The starting design is an 83-residue minibinder against GlpP, the glycerol-3-phosphate responsive antiterminator from Halanaerobiales. It rests its second and third helices and its C-terminal tail on the target. None of these binders was made or tested, so the structures and binding effects are all predictions.

Target sequence: MSYLAKILNQSPVIAAVKSISDIQKVPEKINVILILYTDIFYLEKMIDLAVAKDLLVLLHVDLFKGLSRDEYGIKYLAQKTGIDGIVSTKGYLIKAAKKHNLIAVQRLFILDSSAFEKALRIVNDAQPDFIEVLPGLVYPRIAKKLRRRINQPLIAGGMIEKTKDIDDILAAKAIAISTSNKKLWTYRNY

Starting binder: LTEEEKKLVKEKAEKILEEIAKIESDLAIVYANLRKAARKWAKEKGILTNSEEKAQLLQILIDVMMDYYPKNGLGPITFQEIV

Predicted structure:
């Protein structure tokens, strides 16, 4: 069981954040944040605060500004910034993250059966450490089909509005949920 | 981190890893426990306070793991074997 998976078993809510103000509001029981977007000027300050709060930091790199979106940009993030991992829709960034000792989370949008089959090919090619499935609200309906075809730990993100949505997702064997809805950051149903 | 702090972190991480390795053979669990214990110790010592220090600490821990566990046939292990 990976390091991130062990942490998420203890507390399965990932706080998706956009600002230092958001990080300040992360409650003590959350152990993992996902920075949805930021830039080279603000990333260090966000991670400094995350260090102070003992948070594991995932960075959504697809919208990150100030570095080339290639292996050199990933290498810089890994060696100089103190992030723990990345989230990306781009298989080549997933491969770069794995090469450079970052946890690699593949984000997938599974909106129909064509998207599902494309997602399986992306996963087979990139071999991510974790998979984040969007929209998370839909995850329970497709969970069995996903688990029959893939073995990576699954994170559900997007459109999660109520604690019951989290209950349903976790009952469908996702390891975690990701949400920017601060009302859900206090979920404690385990 | 200063060069003296890097040496101190490396020496502490090696000691922590040796103790964990006595009771655990799953490399991902070993790394998870090493990472938790070393970060806790470094924070208590005032060595881990910001993003740059975190990046350096994490690299030291990976190097300590790779030096401790010989890679089957080719050298030390890789990060992918412990994630």
């Amino acid at each position: 069981m990976s390091y991130l998976a062990k942490i998420l078993n203890q507390s399965p809510v990932i706080a998706a954040v956009k600002s230092i103000s958001d990080i300040q509001k992360v409650p003590e029981k959350i152990n993992v944040i996902l920075i949805l977007y930021t830039d080279i000027f603000y990333l260090e300050k966000m991670i400094d605060l995350a260090v102070a709060k003992d948070l594991l930091v995932l960075l959504h790199v697809d919208l990150f500004k100030g570095l080339s979106r290639d292996e050199y940009g990933i290498k810089y993030l890994a060696q100089k910034t103190g992030i723990d991992g990345i989230v990306s829709t781009k298989g080549y960034l997933i491969k770069a993250a794995k090469k450079h000792n970052l946890i690699a989370v593949q984000r997938l949008f599974i909106l129909d059966s064509s998207a599902f089959e494309k997602a399986l090919r992306i996963v087979n090619d990139a071999q991510p450490d974790f998979i984040e499935v969007l929209p998370g609200l839909v995850y329970p309906r497709i969970a069995k089909k996903l688990r029959r075809r893939i073995n990576q730990p699954l994170i559900a993100g997007g459109m999660i509005e109520k604690t019951k949505d989290i209950d349903d997702i976790l009952a469908a064997k996702a390891i975690a949920i990701s949400t920017s809805n601060k009302k859900l950051w206090t979920y404690r149903n385990y | 981190l200063t060069e003296e702090e890097k040496k101190l972190v490396k020496e502490k991480a090696e000691k922590i890893l040796e103790e964990i390795a006595k009771i655990e053979s799953d490399l991902a669990i070993v790394y998870a426990n090493l990472r938790k214990a070393a970060r806790k110790w470094a924070k208590e010592k005032g060595i881990l306070t910001n993003s740059e220090e975190k990046a350096q600490l994490l690299q030291i821990l990976i190097d300590v793991m790779m030096d401790y566990y010989p890679k089957n046939g080719l050298g030390p292990i890789t990060f992918q074997e412990i994630v």

On binder helix 2, A32 and R35 lie against target Y3, N33 hydrogen-bonds to target K6, and R35 forms a salt bridge with target D84. Helix 3 covers target I47, D48, V51, K80 and G82, with binder K54 also pairing with D84. The tail runs across target K98, N101, L102 and D129. This design is the current lead until a mutant beats it.

## Mutant 1: K43V

If K43V is engineered into this binder, the target is predicted to find it a looser partner. Binder K43 reaches from helix 2 to hydrogen-bond with the backbone of target V51 and A52. Valine has neither the length nor a donor group, which probably explains the loss, though the mutant cannot be placed reliably on the target. K43 stays.

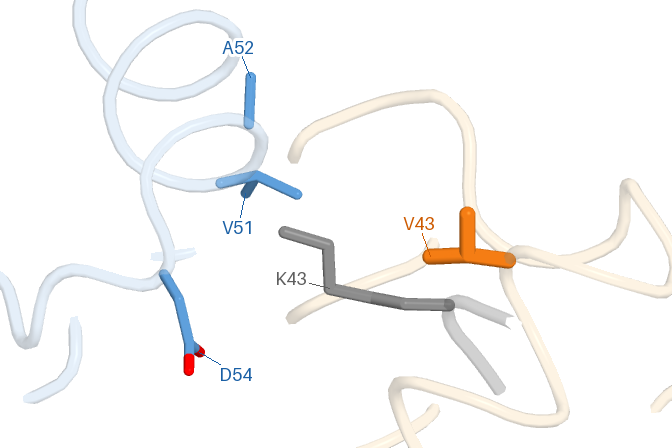
K43V beside target V51, A52 and D54, with the old side chain gray, the new one orange and target residues blue. These views use one predicted model apiece and draw its polar contacts as dashes; the description keeps to bonds found in a majority of the models.

## Mutant 2: Q80W

Binding-wise, the Q80W mutant is predicted to be impaired. Q80, in the binder's tail, lies against target K98 and hydrogen-bonds to its backbone. A bulky indole may not fit that arrangement, but there is no dependable pose to check, and the edit is dropped.

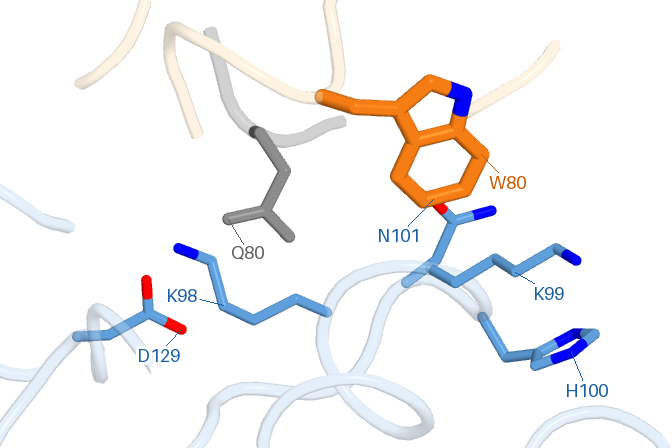
Q80W laid onto the earlier design's pose, near target K98, N101 and D129.

## Mutant 3: V83K

The binder with V83K is a weaker predicted hit than the current lead. Its terminal V83 rests against target D129. Lysine might look like a good partner for aspartate, yet no clear binding mode emerges. Perhaps this position prefers an uncharged side chain. Valine is kept.

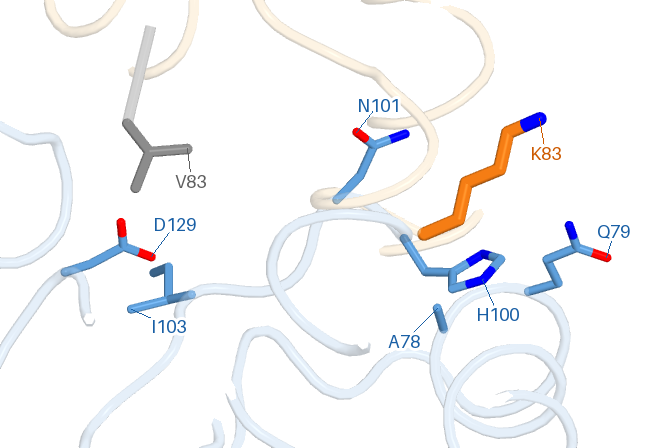
V83K laid onto the earlier design's pose, near target N101, I103 and D129.

## Mutant 4: N50F and F79Y

The edits are N50F and F79Y, and the computed hold on the target is looser. Binder N50, in the loop before helix 3, only grazes target D48 and V51, while binder F79 sits against target N101 and L102. One edit adds a ring and the other a hydroxyl. The mutant's placement is uncertain, and neither edit can be singled out. Both are dropped.

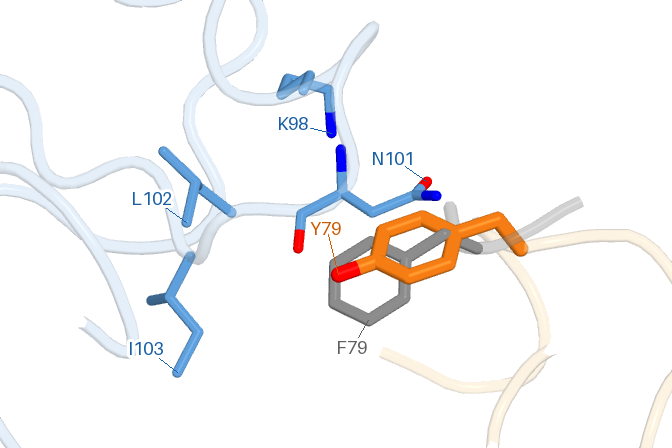
F79Y with target K98, N101, L102 and I103.

## Mutant 5: N33Y and V83D

N33Y with V83D: a worse binder, by prediction. The pair removes the amide that bonds to target K6 and puts an acid where valine meets target D129. Charge repulsion is plausible, but lysine at binder position 83 also loses, so losing valine may matter more. N33Y could equally be responsible, and the mutant has no trustworthy pose. Neither edit is kept.

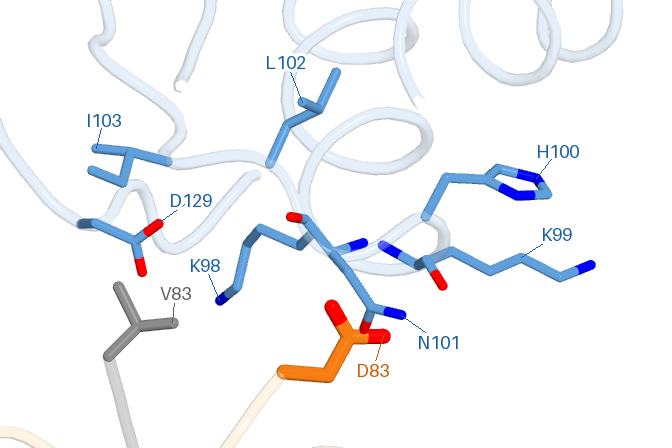
V83D laid onto the earlier design's pose, near target K98, N101, I103 and D129.

## Mutant 6: A28G

The A28G mutant's engagement with the target is expected to intensify, and it becomes the current lead. On binder helix 2, A28 only brushes target M1 and S2, and glycine brushes Y3 as well.

The larger changes are elsewhere. Binder I29 now meets target K6, binder Y31 lies against target Y3, and binder I82 makes a backbone-to-backbone hydrogen bond with that tyrosine. Binder N33 loses its bond to target K6, and binder I62 leaves target N101. Removing the methyl may let the helix and tail settle differently around the target's N-terminus.

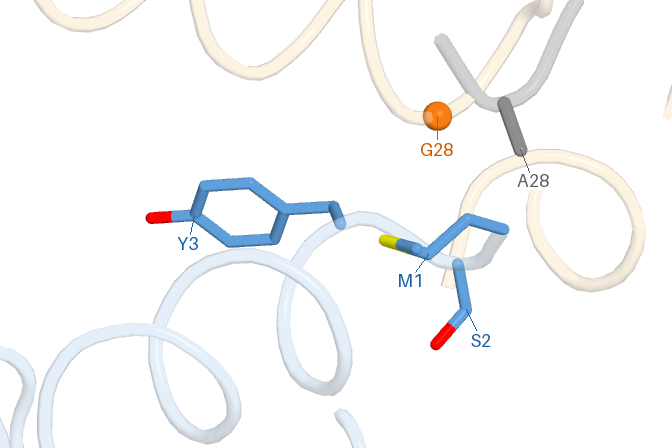
A28G beside target M1, S2 and Y3.

## Mutant 7: R39S, K54M and Q80D

If R39S, K54M and Q80D go in together, the target is predicted to find the binder a far looser partner. In the current lead, R39 forms a salt bridge with target D54. Binder K54 forms another with target D84 and bonds to the backbone of target G82, while binder Q80 rests on target K98. Serine and methionine cannot keep those salt bridges, a likely cost, although no reliable pose results and the edits are not separated. All three are discarded.

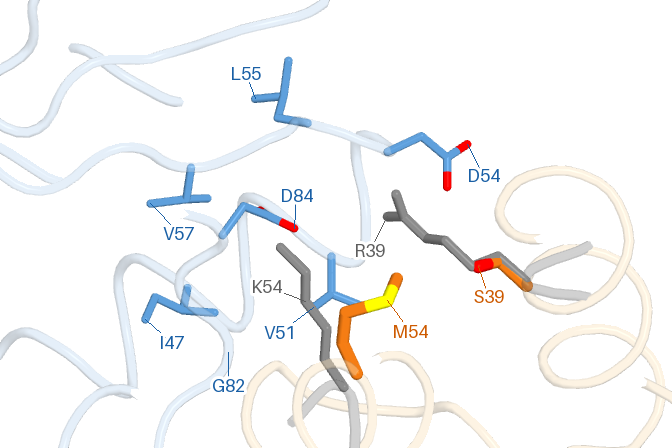
K54M and R39S laid onto the earlier design's pose, near target V51, D54, G82 and D84.

## Mutant 8: E53N, K54M and Q80N

Binding-wise, the mutant with E53N, K54M and Q80N is predicted to be severely impaired, and it is set aside. Binder E53 has no steady contact, and Q80N shortens the side chain lying on target K98. Again the complex cannot be modelled with confidence. K54M is shared with the previous mutant, which casts suspicion on losing the charge that pairs with target D84, but both mutants also alter binder Q80.

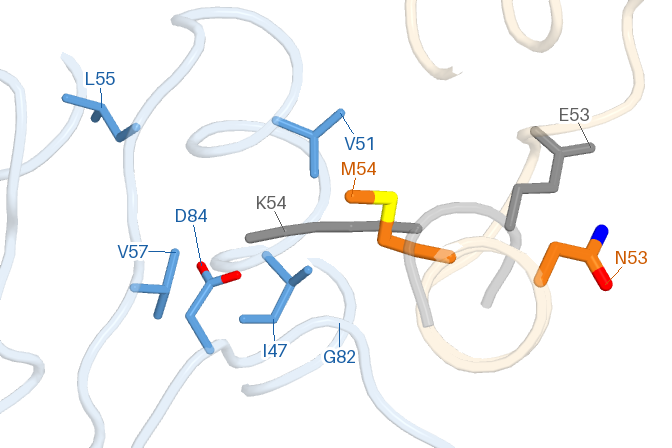
K54M and E53N near target I47, V51, G82 and D84.

## Mutant 9: A32L

The binder with A32L is computed to be a hit comparable to the current lead. Alanine touches only target Y3, whereas leucine also reaches K6 and I7. Elsewhere, binder I62 returns to target N101, binder Q80 regains its bond to the backbone of target K98, and binder K43 trades its bond to target A52 for packing against V51. The extra contact brings no clear gain, so the edit is not carried forward here.

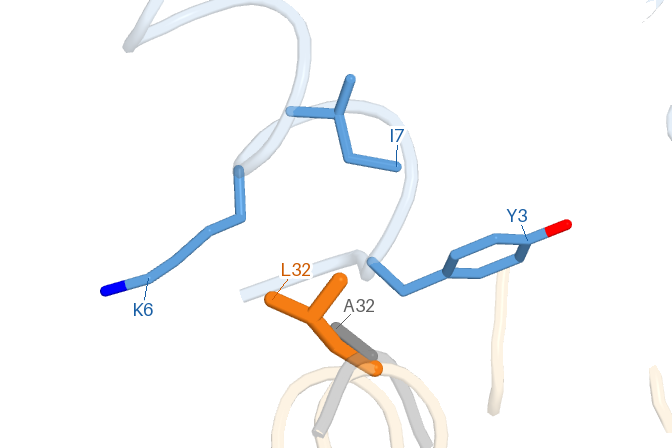
A32L with target Y3, K6 and I7.

## Mutant 10: L27P and Q80S

The edits are L27P and Q80S, and the modelled hold on the target is tighter, making this the current lead. Binder position 27 has no steady contact before or after. Serine at 80 replaces packing on target K98 with hydrogen bonds to K98 and D129.

Binder V83 gains a backbone bond with target L4, and binder N33 and I62 recover their starting contacts. Binder I29 leaves target K6, and binder K43 loses its bond to target A52. Serine's bonds may help, or proline may steady the start of helix 2; the pair does not tell us which.

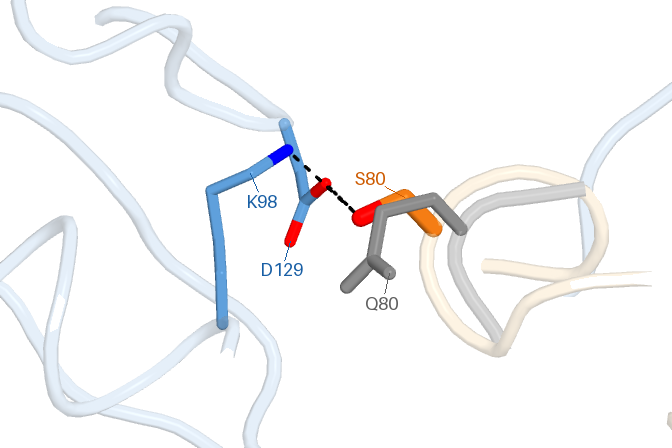
Q80S with target K98 and D129.

## Mutant 11: E81D

E81D: no real change in predicted binding. Neither acid makes a lasting target contact from this tail position, which fits the neutral result. The current lead keeps E81.

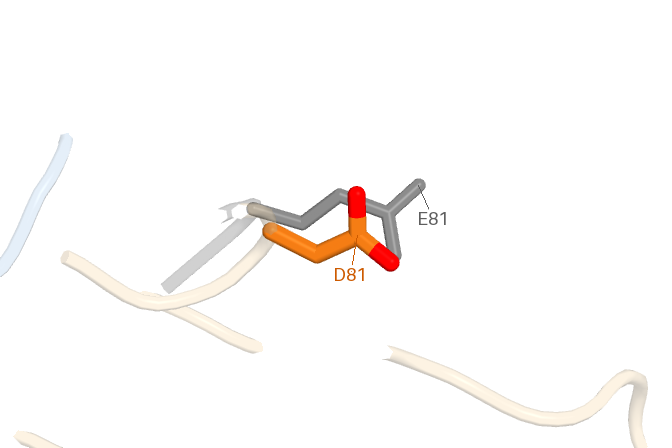
E81D, with no target residue close enough to draw.

## Mutant 12: L1M, A32L and S80Q

With L1M, A32L and S80Q, engagement with the target is expected to intensify, and all three pass into the current lead. Binder position 1 makes no steady contact either way. L32 again spans target Y3, K6 and I7, while the restored Q80 gives up serine's hydrogen bonds and lies on target K98.

Binder V83 now touches target Y3, and binder K43 bonds to target A52 again. Three binder contacts go: N33's bond to target K6, R35's bond to target Y3, and F79's packing on target I103. Leucine plausibly suits the largely nonpolar patch, but it is neutral alone in mutant 9, so the credit belongs to the combination on this background.

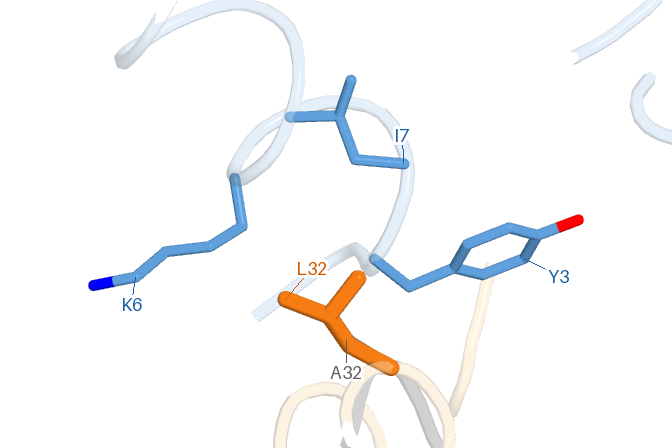
A32L beside target Y3, K6 and I7.

## Mutant 13: S51L

If S51L is built in, the target is predicted to find the binder a much looser partner. Binder S51, at the start of helix 3, sits against target E44 and I47, and its backbone hydrogen-bonds to target D48. Leucine keeps the packing and adds target T81, but that bond disappears.

New contacts form, including a salt bridge from binder D26 to target K6. However, binder L32 loses target K6, R35 loses its packing on target Y3, and K43 loses its bond to target A52. The larger side chain seems to shift the whole binder. Serine stays.

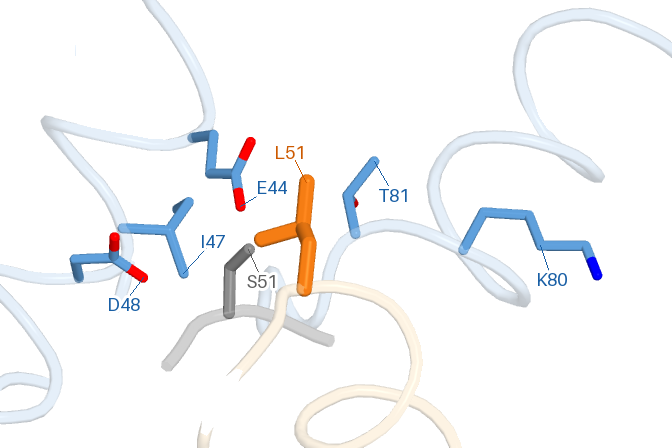
S51L among target E44, I47, D48, K80 and T81.

## Mutant 14: E81D

Binding-wise, the E81D mutant is predicted to be improved this time, and it becomes the current lead. Binder position 81 still has no steady contact, but nearby F79 now reaches target Y3. The shorter acid may let the tail sit differently, though its own contacts do not explain why the result differs from mutant 11.

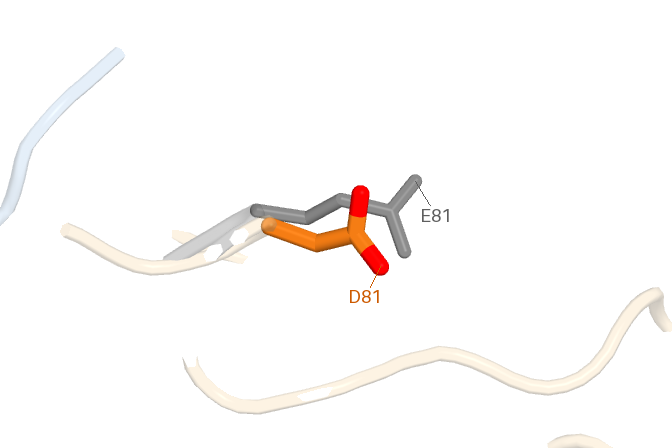
E81D, with no target residue near enough to be shown.

## Mutant 15: K36A and Q80M

The binder with K36A and Q80M is a far weaker predicted hit than the current lead. Binder K36 only skims target Q10, and alanine has no steady contact. Methionine at 80 makes just glancing contact with target K98, L102, I103 and D129. Binder F79 comes off target Y3 and L102, and binder I82 loses its backbone bond with Y3. The loosened tail points toward Q80M, although K36A cannot be cleared. Neither is kept.

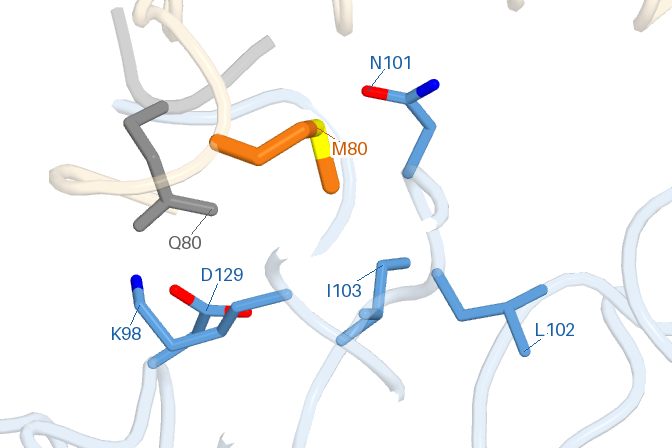
Q80M near target K98, N101, L102, I103 and D129.

## The overall best and what the target wants

Mutant 14 is the best design, with far better predicted binding than the start and a confidently modelled interface. It carries L1M, L27P, A28G, A32L and E81D, with position 80 back to glutamine.

Final binder: MTEEEKKLVKEKAEKILEEIAKIESDPGIVYLNLRKAARKWAKEKGILTNSEEKAQLLQILIDVMMDYYPKNGLGPITFQDIV

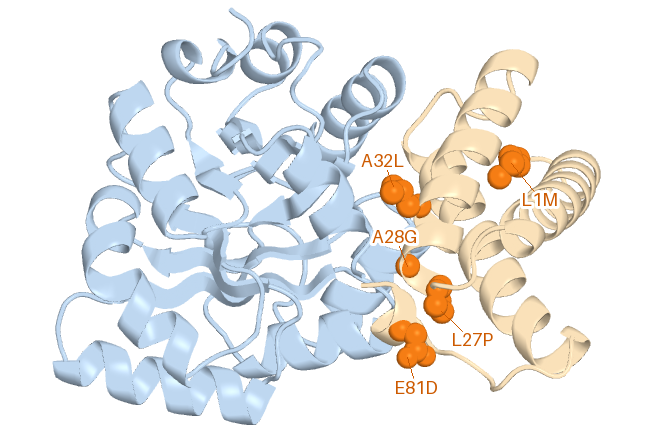
The final complex, with the target pale blue, the binder pale orange and side chains that differ from the start as orange spheres.

The predictions favor a binder that surrounds target Y3. Binder Y31, L32, R35, F79 and V83 supply aromatic and aliphatic surface around it, and I82 adds a backbone hydrogen bond. They also favor long, positive side chains facing the target's acids: binder R35 and K54 for target D84, and binder R39 and K43 for target D54. Glycine is preferred to alanine at binder position 28, a small serine suits 51, and polar glutamine or serine suits 80. The benefit of aspartate at 81 depends on the background, and any benefit of leucine at 32 appears only in combination.

On the binder, the predictions argue against valine at 43, leucine at 51, tryptophan at 80 and lysine at 83. Removing the charges at 39 and 54, or putting methionine at 80, also looks unfavorable, though that evidence comes only from combined edits.